# Antibody Fv substitutions against the toxin RelE

The target is the addiction module toxin RelE from the DPANN group.

Target sequence: MKKYKVFRSIGFQEEIAKYDKSIQDRVDKIEDKLVDNPEYGNPLGAKWFRESRFENYRIYFLIYEELDAIYIVAISGKKDQQKTINTIKIFLEFFRDEIEKLVRENSSQDEES

Starting Fv, with each chain numbered sequentially: VH: EVQLVESGGGLVQPGGSLRLSCAASGFTIEYLYMNWVRQAPGKGLEWVGEIETEEYGYTTHYAESVKGRFTISRDDSKNSLYLQMNSLKTEDTAVYYCARRPEGGTPFLKQLLDLIPWGQGTTVTVSS VL: DIVMTQTPLSLSVTPGQPASISCKSSQSLLNDDGDTQLNWVLQKPGQSPQRLIYEVSNRVSGVPDRFSGSGSGTDFTLKISRVEAEDVGVYYCMQTDDLWTFGQGTKLEIK

Backbone model:
Amino acid sequence: MKKYKVFRSIGFQEEIAKYDKSIQDRVDKIEDKLVDNPEYGNPLGAKWFRESRFENYRIYFLIYEELDAIYIVAISGKKDQQKTINTIKIFLEFFRDEIEKLVRENSSQDEES
Amino acid sequence: EVQLVESGGGLVQPGGSLRLSCAASGFTIEYLYMNWVRQAPGKGLEWVGEIETEEYGYTTHYAESVKGRFTISRDDSKNSLYLQMNSLKTEDTAVYYCARRPEGGTPFLKQLLDLIPWGQGTTVTVSS
Amino acid sequence: DIVMTQTPLSLSVTPGQPASISCKSSQSLLNDDGDTQLNWVLQKPGQSPQRLIYEVSNRVSGVPDRFSGSGSGTDFTLKISRVEAEDVGVYYCMQTDDLWTFGQGTKLEIK
Repeated sequence: MKKYKVFRSIGFQEEIAKYDKSIQDRVDKIEDKLVDNPEYGNPLGAKWFRESRFENYRIYFLIYEELDAIYIVAISGKKDQQKTINTIKIFLEFFRDEIEKLVRENSSQDEES
Repeated sequence: EVQLVESGGGLVQPGGSLRLSCAASGFTIEYLYMNWVRQAPGKGLEWVGEIETEEYGYTTHYAESVKGRFTISRDDSKNSLYLQMNSLKTEDTAVYYCARRPEGGTPFLKQLLDLIPWGQGTTVTVSS
Repeated sequence: DIVMTQTPLSLSVTPGQPASISCKSSQSLLNDDGDTQLNWVLQKPGQSPQRLIYEVSNRVSGVPDRFSGSGSGTDFTLKISRVEAEDVGVYYCMQTDDLWTFGQGTKLEIK
């Protein structure tokens, strides 16, 4: 079974910090599931672009199979779903560049430790 | 490197034709309304036209000064915007910029969209 | 077409002093989503236009907080609380509610 490393964008991390503890804990649990099962959640037009729903919220993540990485990039309510999807699609290359940098930095730290 | 880069400008005689391109990098234009704006030497900014997304049928809109002579198109697979200029006049002499339509969103989405600047421009000179 | 009228068309300011630019539209710029489609761009000498403020009062990331936008309906204002040398250039208001229309521009110079 392939294990994935789960990363958060800076924007997502800053936004989630504004939510109460129960929402933050729920996101943490979703991340734990993604480590072993990247297809946890619903596809958004491709298997590598998915959402996980809880209550009236969605978190959005990108799966980079070649990097063994998952990148959580946004949270929204139901009302903002389509705008959030469209904005993520606009910036796929931007997010790809970010995750490649994060994976490289993480691998360098692992080798030194 | 989120940027828009215009190209294809040059010197052309009145009545001639020229095709401008605008290439996006670091983001994709597929879900964005895209625009051309021009600036004649020593003058202010003038809107040229807009092209909508595939969802809205790639509908185009033009300023009266260019209607019937200019055609905006896009190729989302090449991440590029185009301006075909026909029957050029001396008053079409300008620097041509491409830009996205400004639009709002949640505070988080605005931070991403703020990354997209205007292009640097390409110069068209229409002269005998 | 929506007409955008800027005043003044030229402004000469001593560094450190405030500046204010007015922009008036011929009709309301409020769209169906409740957003007011008034933007400000700055064109520094020899440069392409850069985004400054969108939807009346939202500063684009990286724009200093000495810039502020305000207004509603048809009357809008851009203020610079303390003008600096790098603020020189031409300021345009622009509406995006019905096609696009720019104001005439306001040239800001250092006195």

Every structure and binding outcome here comes from computation rather than experiment.

1. Following Y to R at VH position 31 and L to N at VH position 32, how does the mutant compare with its parent, the starting design? It is predicted to bind far worse. In the parent, VH Y31 lies against target N86, K89 and I90, and VH L32 also meets I90. The mutant cannot be placed reliably on the target. Losing hydrophobic cover over I90 is a plausible cause, though neither substitution can be blamed alone.

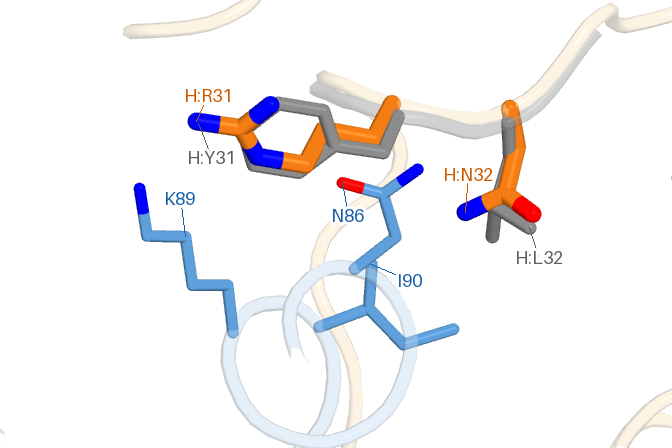
Y to R at VH position 31 and L to N at 32, with old side chains gray, new ones orange, and target N86, K89 and I90 blue. The close-ups each come from a single predicted structure, whose polar contacts are dashed; only those that persist from model to model count as bonds in the text.

2. Would G to A at VH position 26 and L to I at VH position 32 help or hurt the interaction? Hurt, by prediction. The backbone of VH G26 hydrogen bonds to target E93, while VH L32 touches target I90. Alanine restricts the backbone and isoleucine branches closer to it, so either might disturb CDR-H1, but the mutant's placement is too uncertain to tell.

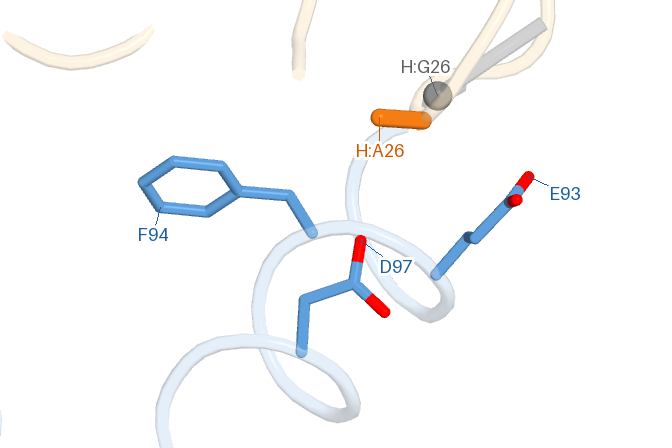
G to A at VH position 26, near target E93, F94 and D97.

3. Does L to P at VH position 109 improve affinity? No, predicted affinity drops sharply. VH L109, in CDR-H3, rests against K83, T84 and T87 on a target helix, and no dependable binding geometry emerges for the mutant. Proline has less reach and constrains the backbone, so it may both remove packing and bend the loop.

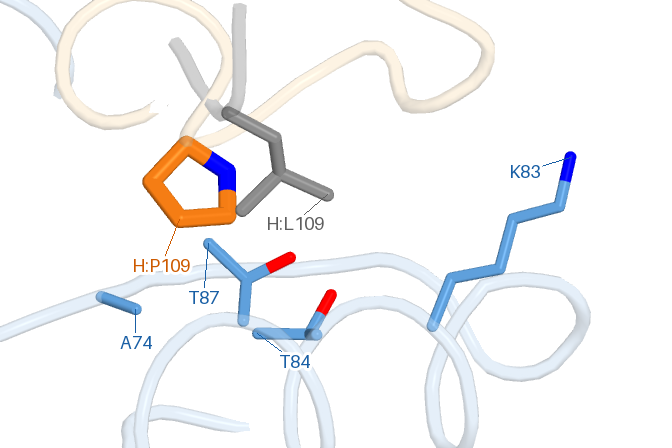
L to P at VH position 109, with target A74, K83, T84 and T87.

4. True or false: would a mutant with F to H at VH position 108 and L to F at VH position 113 outperform the parent? True, it is predicted to bind better, and it becomes the parent. VH H108 keeps phenylalanine's contacts with target G11 and A74, adds E15 and hydrogen bonds to the backbone of I75. VH F113 reaches target T87 and I90 as well as leucine's partner, F91. Nearby, VH T106 gains target S76, VH L109 trades target K83 for A74, and VH L112 trades target T87 for F94. Either substitution could account for the gain.

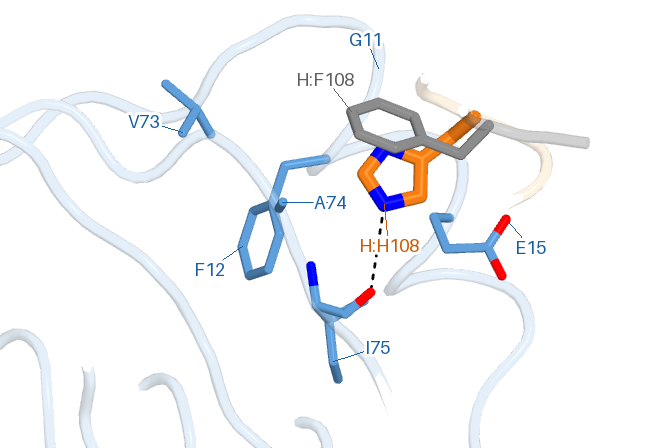
F to H at VH position 108, with target G11, E15, A74 and I75.

5. After H to F at VH position 108, how does binding compare with the new parent's? It is predicted to be worse. Phenylalanine still meets target G11, E15 and A74 and adds F12, but the hydrogen bond to I75 disappears, and VH T106 loses target S76. This reversal isolates a benefit of histidine in this parent, probably because its ring can both pack and hydrogen bond.

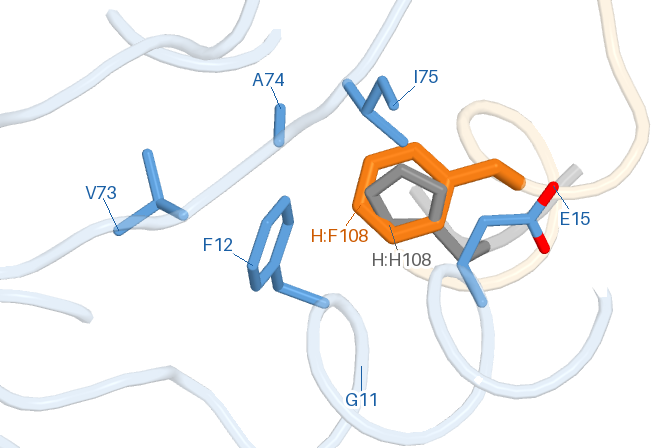
H to F at VH position 108, with target G11, F12, E15, A74 and I75.

6. Would Y to N at VH position 31 help or hurt? It is expected to hurt. In this parent, VH Y31 spans target N86, K89 and I90 and hydrogen bonds to K89. Asparagine only grazes N86 and I90, and VH T106 again loses target S76. A short polar side chain seems unable to replace the ring's broad surface and reach.

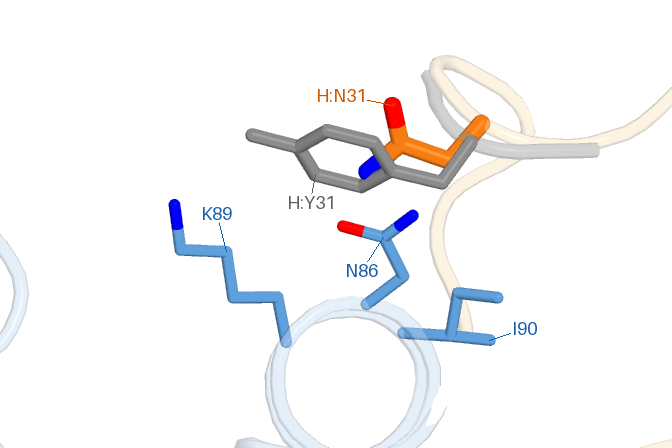
Y to N at VH position 31, beside target N86, K89 and I90.

7. Does L to M at VH position 32 raise affinity? No, computed affinity is about steady, and leucine stays. Both side chains lean on target I90, suggesting that a flexible hydrophobic residue of similar size can do the same job.

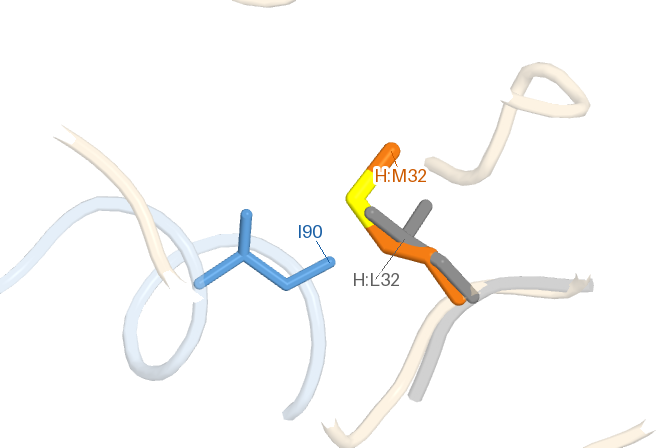
L to M at VH position 32, beside target I90.

8. True or false: would combining F to V at VH position 27, G to N at 104 and F to T at 113 beat the parent? False, predicted binding is far worse. In the parent, VH F27 and F113 both press against target I90 and F91, while VH G104 brushes target K83 and T87. The mutant has no trustworthy docked structure. Removing both rings from one hydrophobic patch is a likely cost, though replacing glycine may also matter.

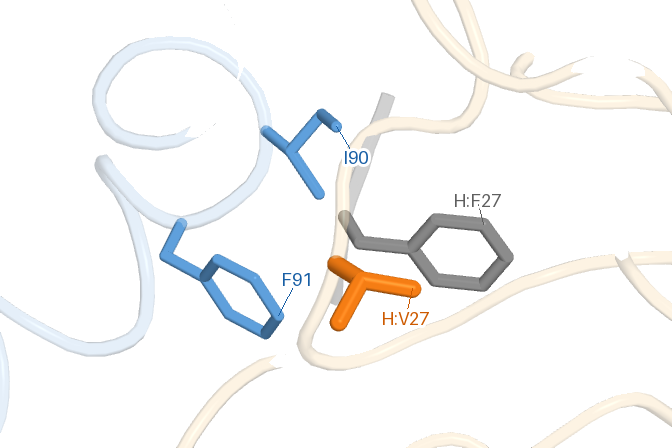
F to V at VH position 27, with target I90 and F91.

9. With Y to N at VH position 56, how does the mutant compare with the parent? It is predicted to bind better and is carried forward. Neither residue at this CDR-H2 position keeps a consistent contact with the target, so the contacts do not explain the gain.

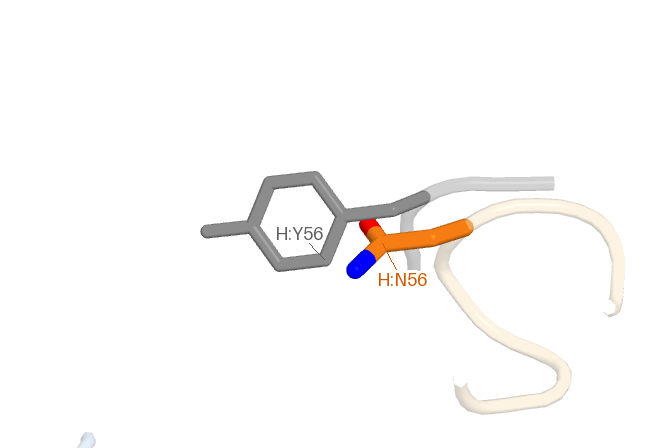
Y to N at VH position 56, with no target residue close enough to draw.

10. Would T to S at VH position 106, L to T at 112 and L to Q at 115 help or hurt? They are predicted to hurt badly. In the parent, VH T106 touches target S76, VH L112 sits against target F91, F94 and F95, and VH L115 also meets F94. The mutant's contacts cannot be read with confidence. Polar replacements for the leucines probably suit this aromatic cluster poorly, although no substitution is tested separately.

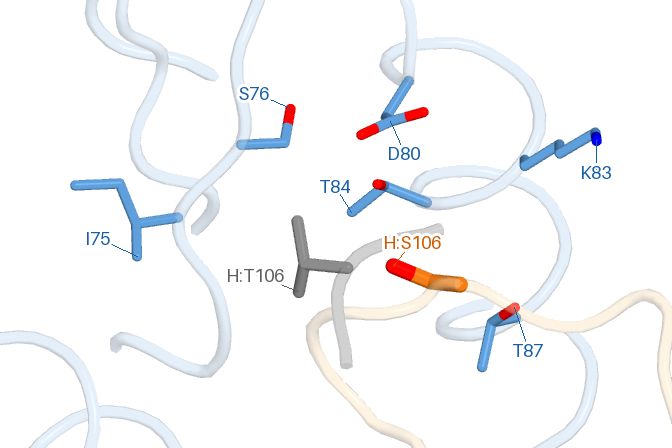
T to S at VH position 106, overlaid on the parent's pose, with target S76, D80 and K83.

11. Does affinity improve with P to G at VH position 102, E to P at 103 and F to L at 113? Yes, predicted affinity improves, making this the parent. VH position 102 has no lasting target contact either way. VH P103 settles against target N86 and I90, where glutamate had no stable partner, and the backbone of VH G104 gains a hydrogen bond to target T87. VH L113 keeps target T87 and F91 but gives up I90. Shifting the proline may fit the loop better to the helix, but the credit belongs to the set.

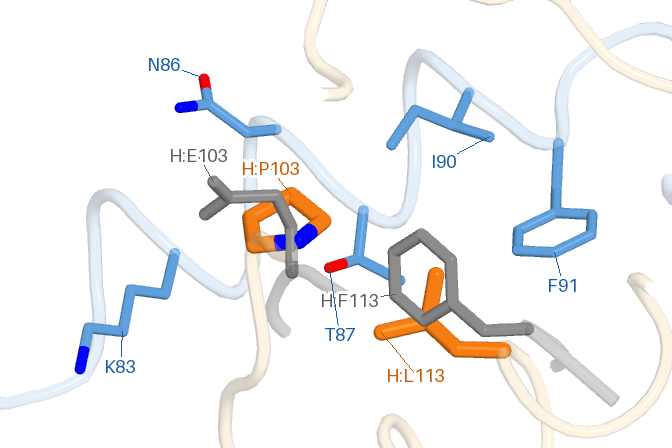
F to L at VH position 113 and E to P at 103, with target N86, T87, I90 and F91.

12. True or false: would D to Q at VH position 114 outperform the parent? True, modelled binding is better, and the substitution is kept. Neither side chain engages the target consistently. Removing a negative charge might influence CDR-H3 indirectly, but the contacts offer no explanation.

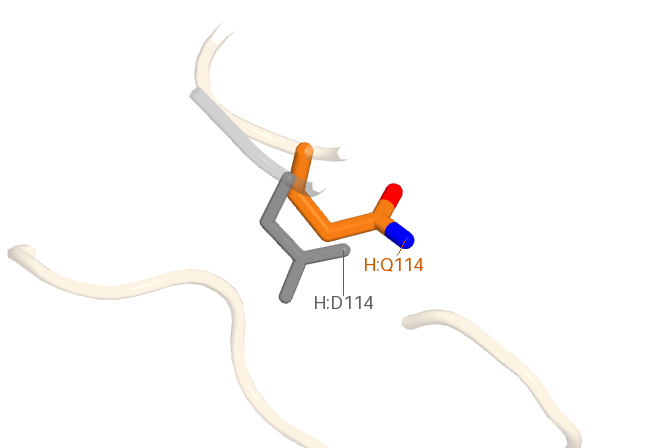
D to Q at VH position 114, with no target residue near enough to show.

13. Following H to F at VH position 108 and I to V at VH position 116, how does binding compare? It is predicted to be comparable, so the parent stays. VH V116 touches target F91 just as isoleucine does. VH F108 keeps target G11 and E15, and its backbone hydrogen bonds to E15, but both it and VH L109 lose target A74. Histidine lacks its bond to target I75 in this parent, which may be why phenylalanine is tolerated better than in mutant 5, though the second substitution clouds the comparison.

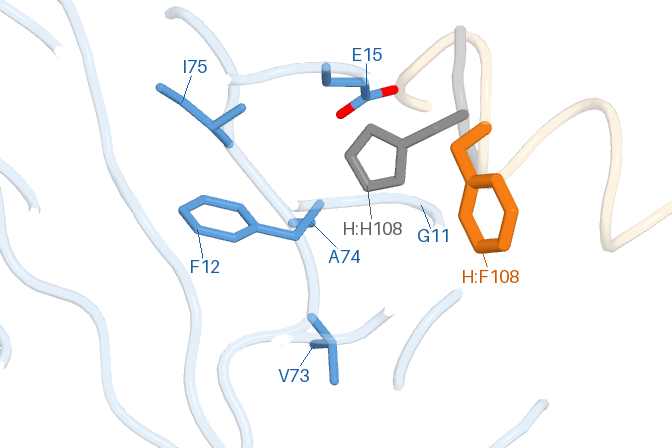
H to F at VH position 108, near target G11, E15, A74 and I75.

14. Would G to H at VH position 26, F to I at 27 and G to L at 104 help or hurt? Hurt, and by a large predicted margin. VH H26 forms a backbone-to-backbone hydrogen bond with target F94 and another bond to D97, where glycine only skims E93 and F94. VH I27 retains target I90 and F91, and VH T28 gains a bond to the backbone of target K89. However, VH L104 loses glycine's backbone bond to target T87 and only grazes K83 and T87. That loss, or the missing ring at VH position 27, may outweigh the added bonds.

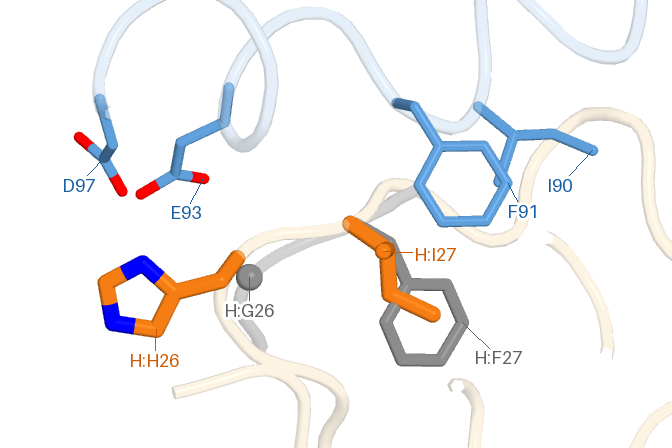
F to I at VH position 27 and G to H at 26, with target I90, F91, E93 and D97.

15. Can G to A at VH position 105 improve affinity? No, predicted affinity drops. Glycine lightly touches target D80, K83 and T84, and alanine is similarly loose against K83 and T87. The clearer losses fall on its neighbours: VH P103 leaves target N86, and VH G104 loses its hydrogen bond to target T87. The loop may need glycine's flexibility to position them.

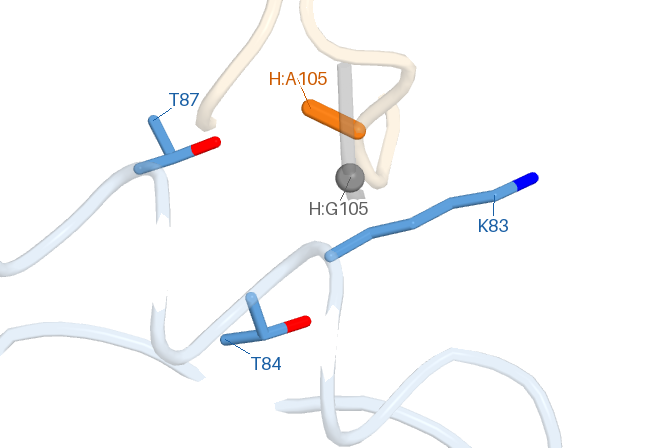
G to A at VH position 105, with target K83, T84 and T87.

16. True or false: would H to A at VH position 108 with L to T at VH position 113 outdo the parent? False, it is expected to bind far worse. VH A108 keeps target G11 and E15 but loses A74, and VH T113 keeps target F91 but loses T87, which VH P103 picks up. Smaller side chains probably leave both sites underfilled, though their separate costs are unknown.

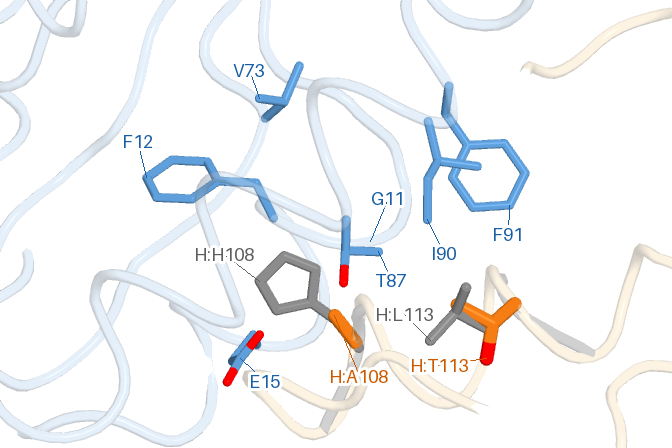
H to A at VH position 108 and L to T at 113, with target G11, E15, T87 and F91.

17. After T to L at VH position 28, how does the mutant compare with the parent? Predicted binding is about the same, and threonine stays. Both residues make the same backbone-to-backbone hydrogen bond with target I90, which likely explains why the side chain matters little.

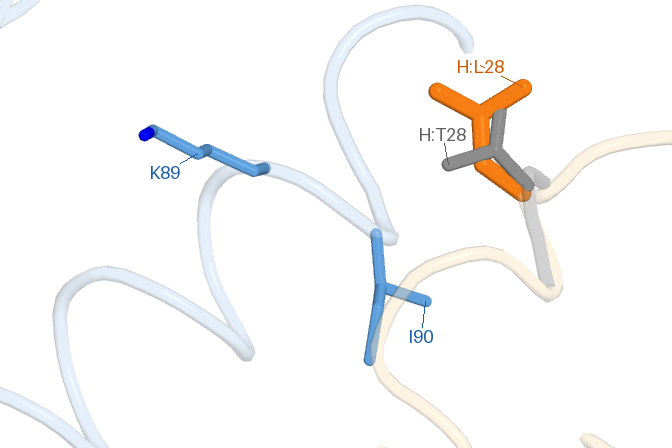
T to L at VH position 28, beside target K89 and I90.

The best design overall is mutant 12, which has a confidently modelled interface and is predicted to bind far better than the start. It carries Y to N at position 56, P to G at 102, E to P at 103, F to H at 108 and D to Q at 114, all in VH. VH position 113 is back to its original leucine.

Final sequence: VH: EVQLVESGGGLVQPGGSLRLSCAASGFTIEYLYMNWVRQAPGKGLEWVGEIETEENGYTTHYAESVKGRFTISRDDSKNSLYLQMNSLKTEDTAVYYCARRGPGGTPHLKQLLQLIPWGQGTTVTVSS VL: DIVMTQTPLSLSVTPGQPASISCKSSQSLLNDDGDTQLNWVLQKPGQSPQRLIYEVSNRVSGVPDRFSGSGSGTDFTLKISRVEAEDVGVYYCMQTDDLWTFGQGTKLEIK

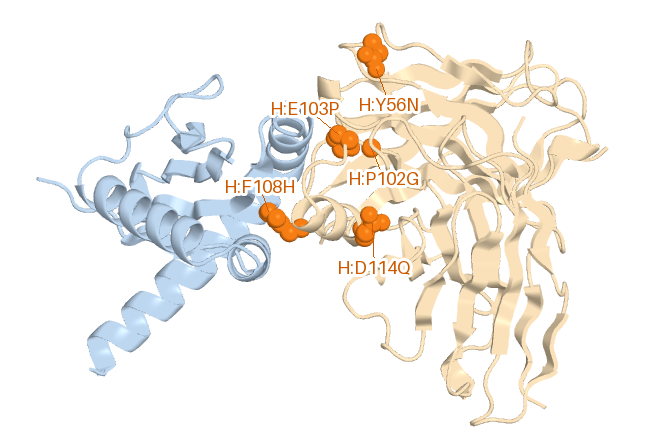
The final complex, with the target pale blue, the binder pale orange and side chains that differ from the start as orange spheres.

The predictions favor a binder that covers the target's helical patch of I90, F91, F94 and F95 with hydrophobic side chains. CDR-H1 supplies VH F27, Y31 and L32, and CDR-H3 supplies VH L112, L113, L115 and I116. Tyrosine is preferred to asparagine at VH position 31, while methionine can stand in at 32. Leucine and phenylalanine both appear at VH position 113 in improved designs.

They also favor a CDR-H3 shaped to follow that helix, with VH P103 against target N86 and I90, glycines at VH positions 104 and 105 that appear to allow a backbone bond to target T87, and VH L109 across target A74, T84 and T87. Beside target G11 and E15, VH position 108 suits a ring, with histidine matching or beating phenylalanine. VL D33 adds a salt bridge to target K83, although its importance is untested. VH N56 and Q114 are favored for reasons the contacts leave open.

The predictions argue against proline at VH position 109, added bulk at VH G105 and probably G104, and combinations that shrink the hydrophobic contact residues or make them polar. New hydrogen bonds at the edge of the site should not be expected to make up for disturbing that core.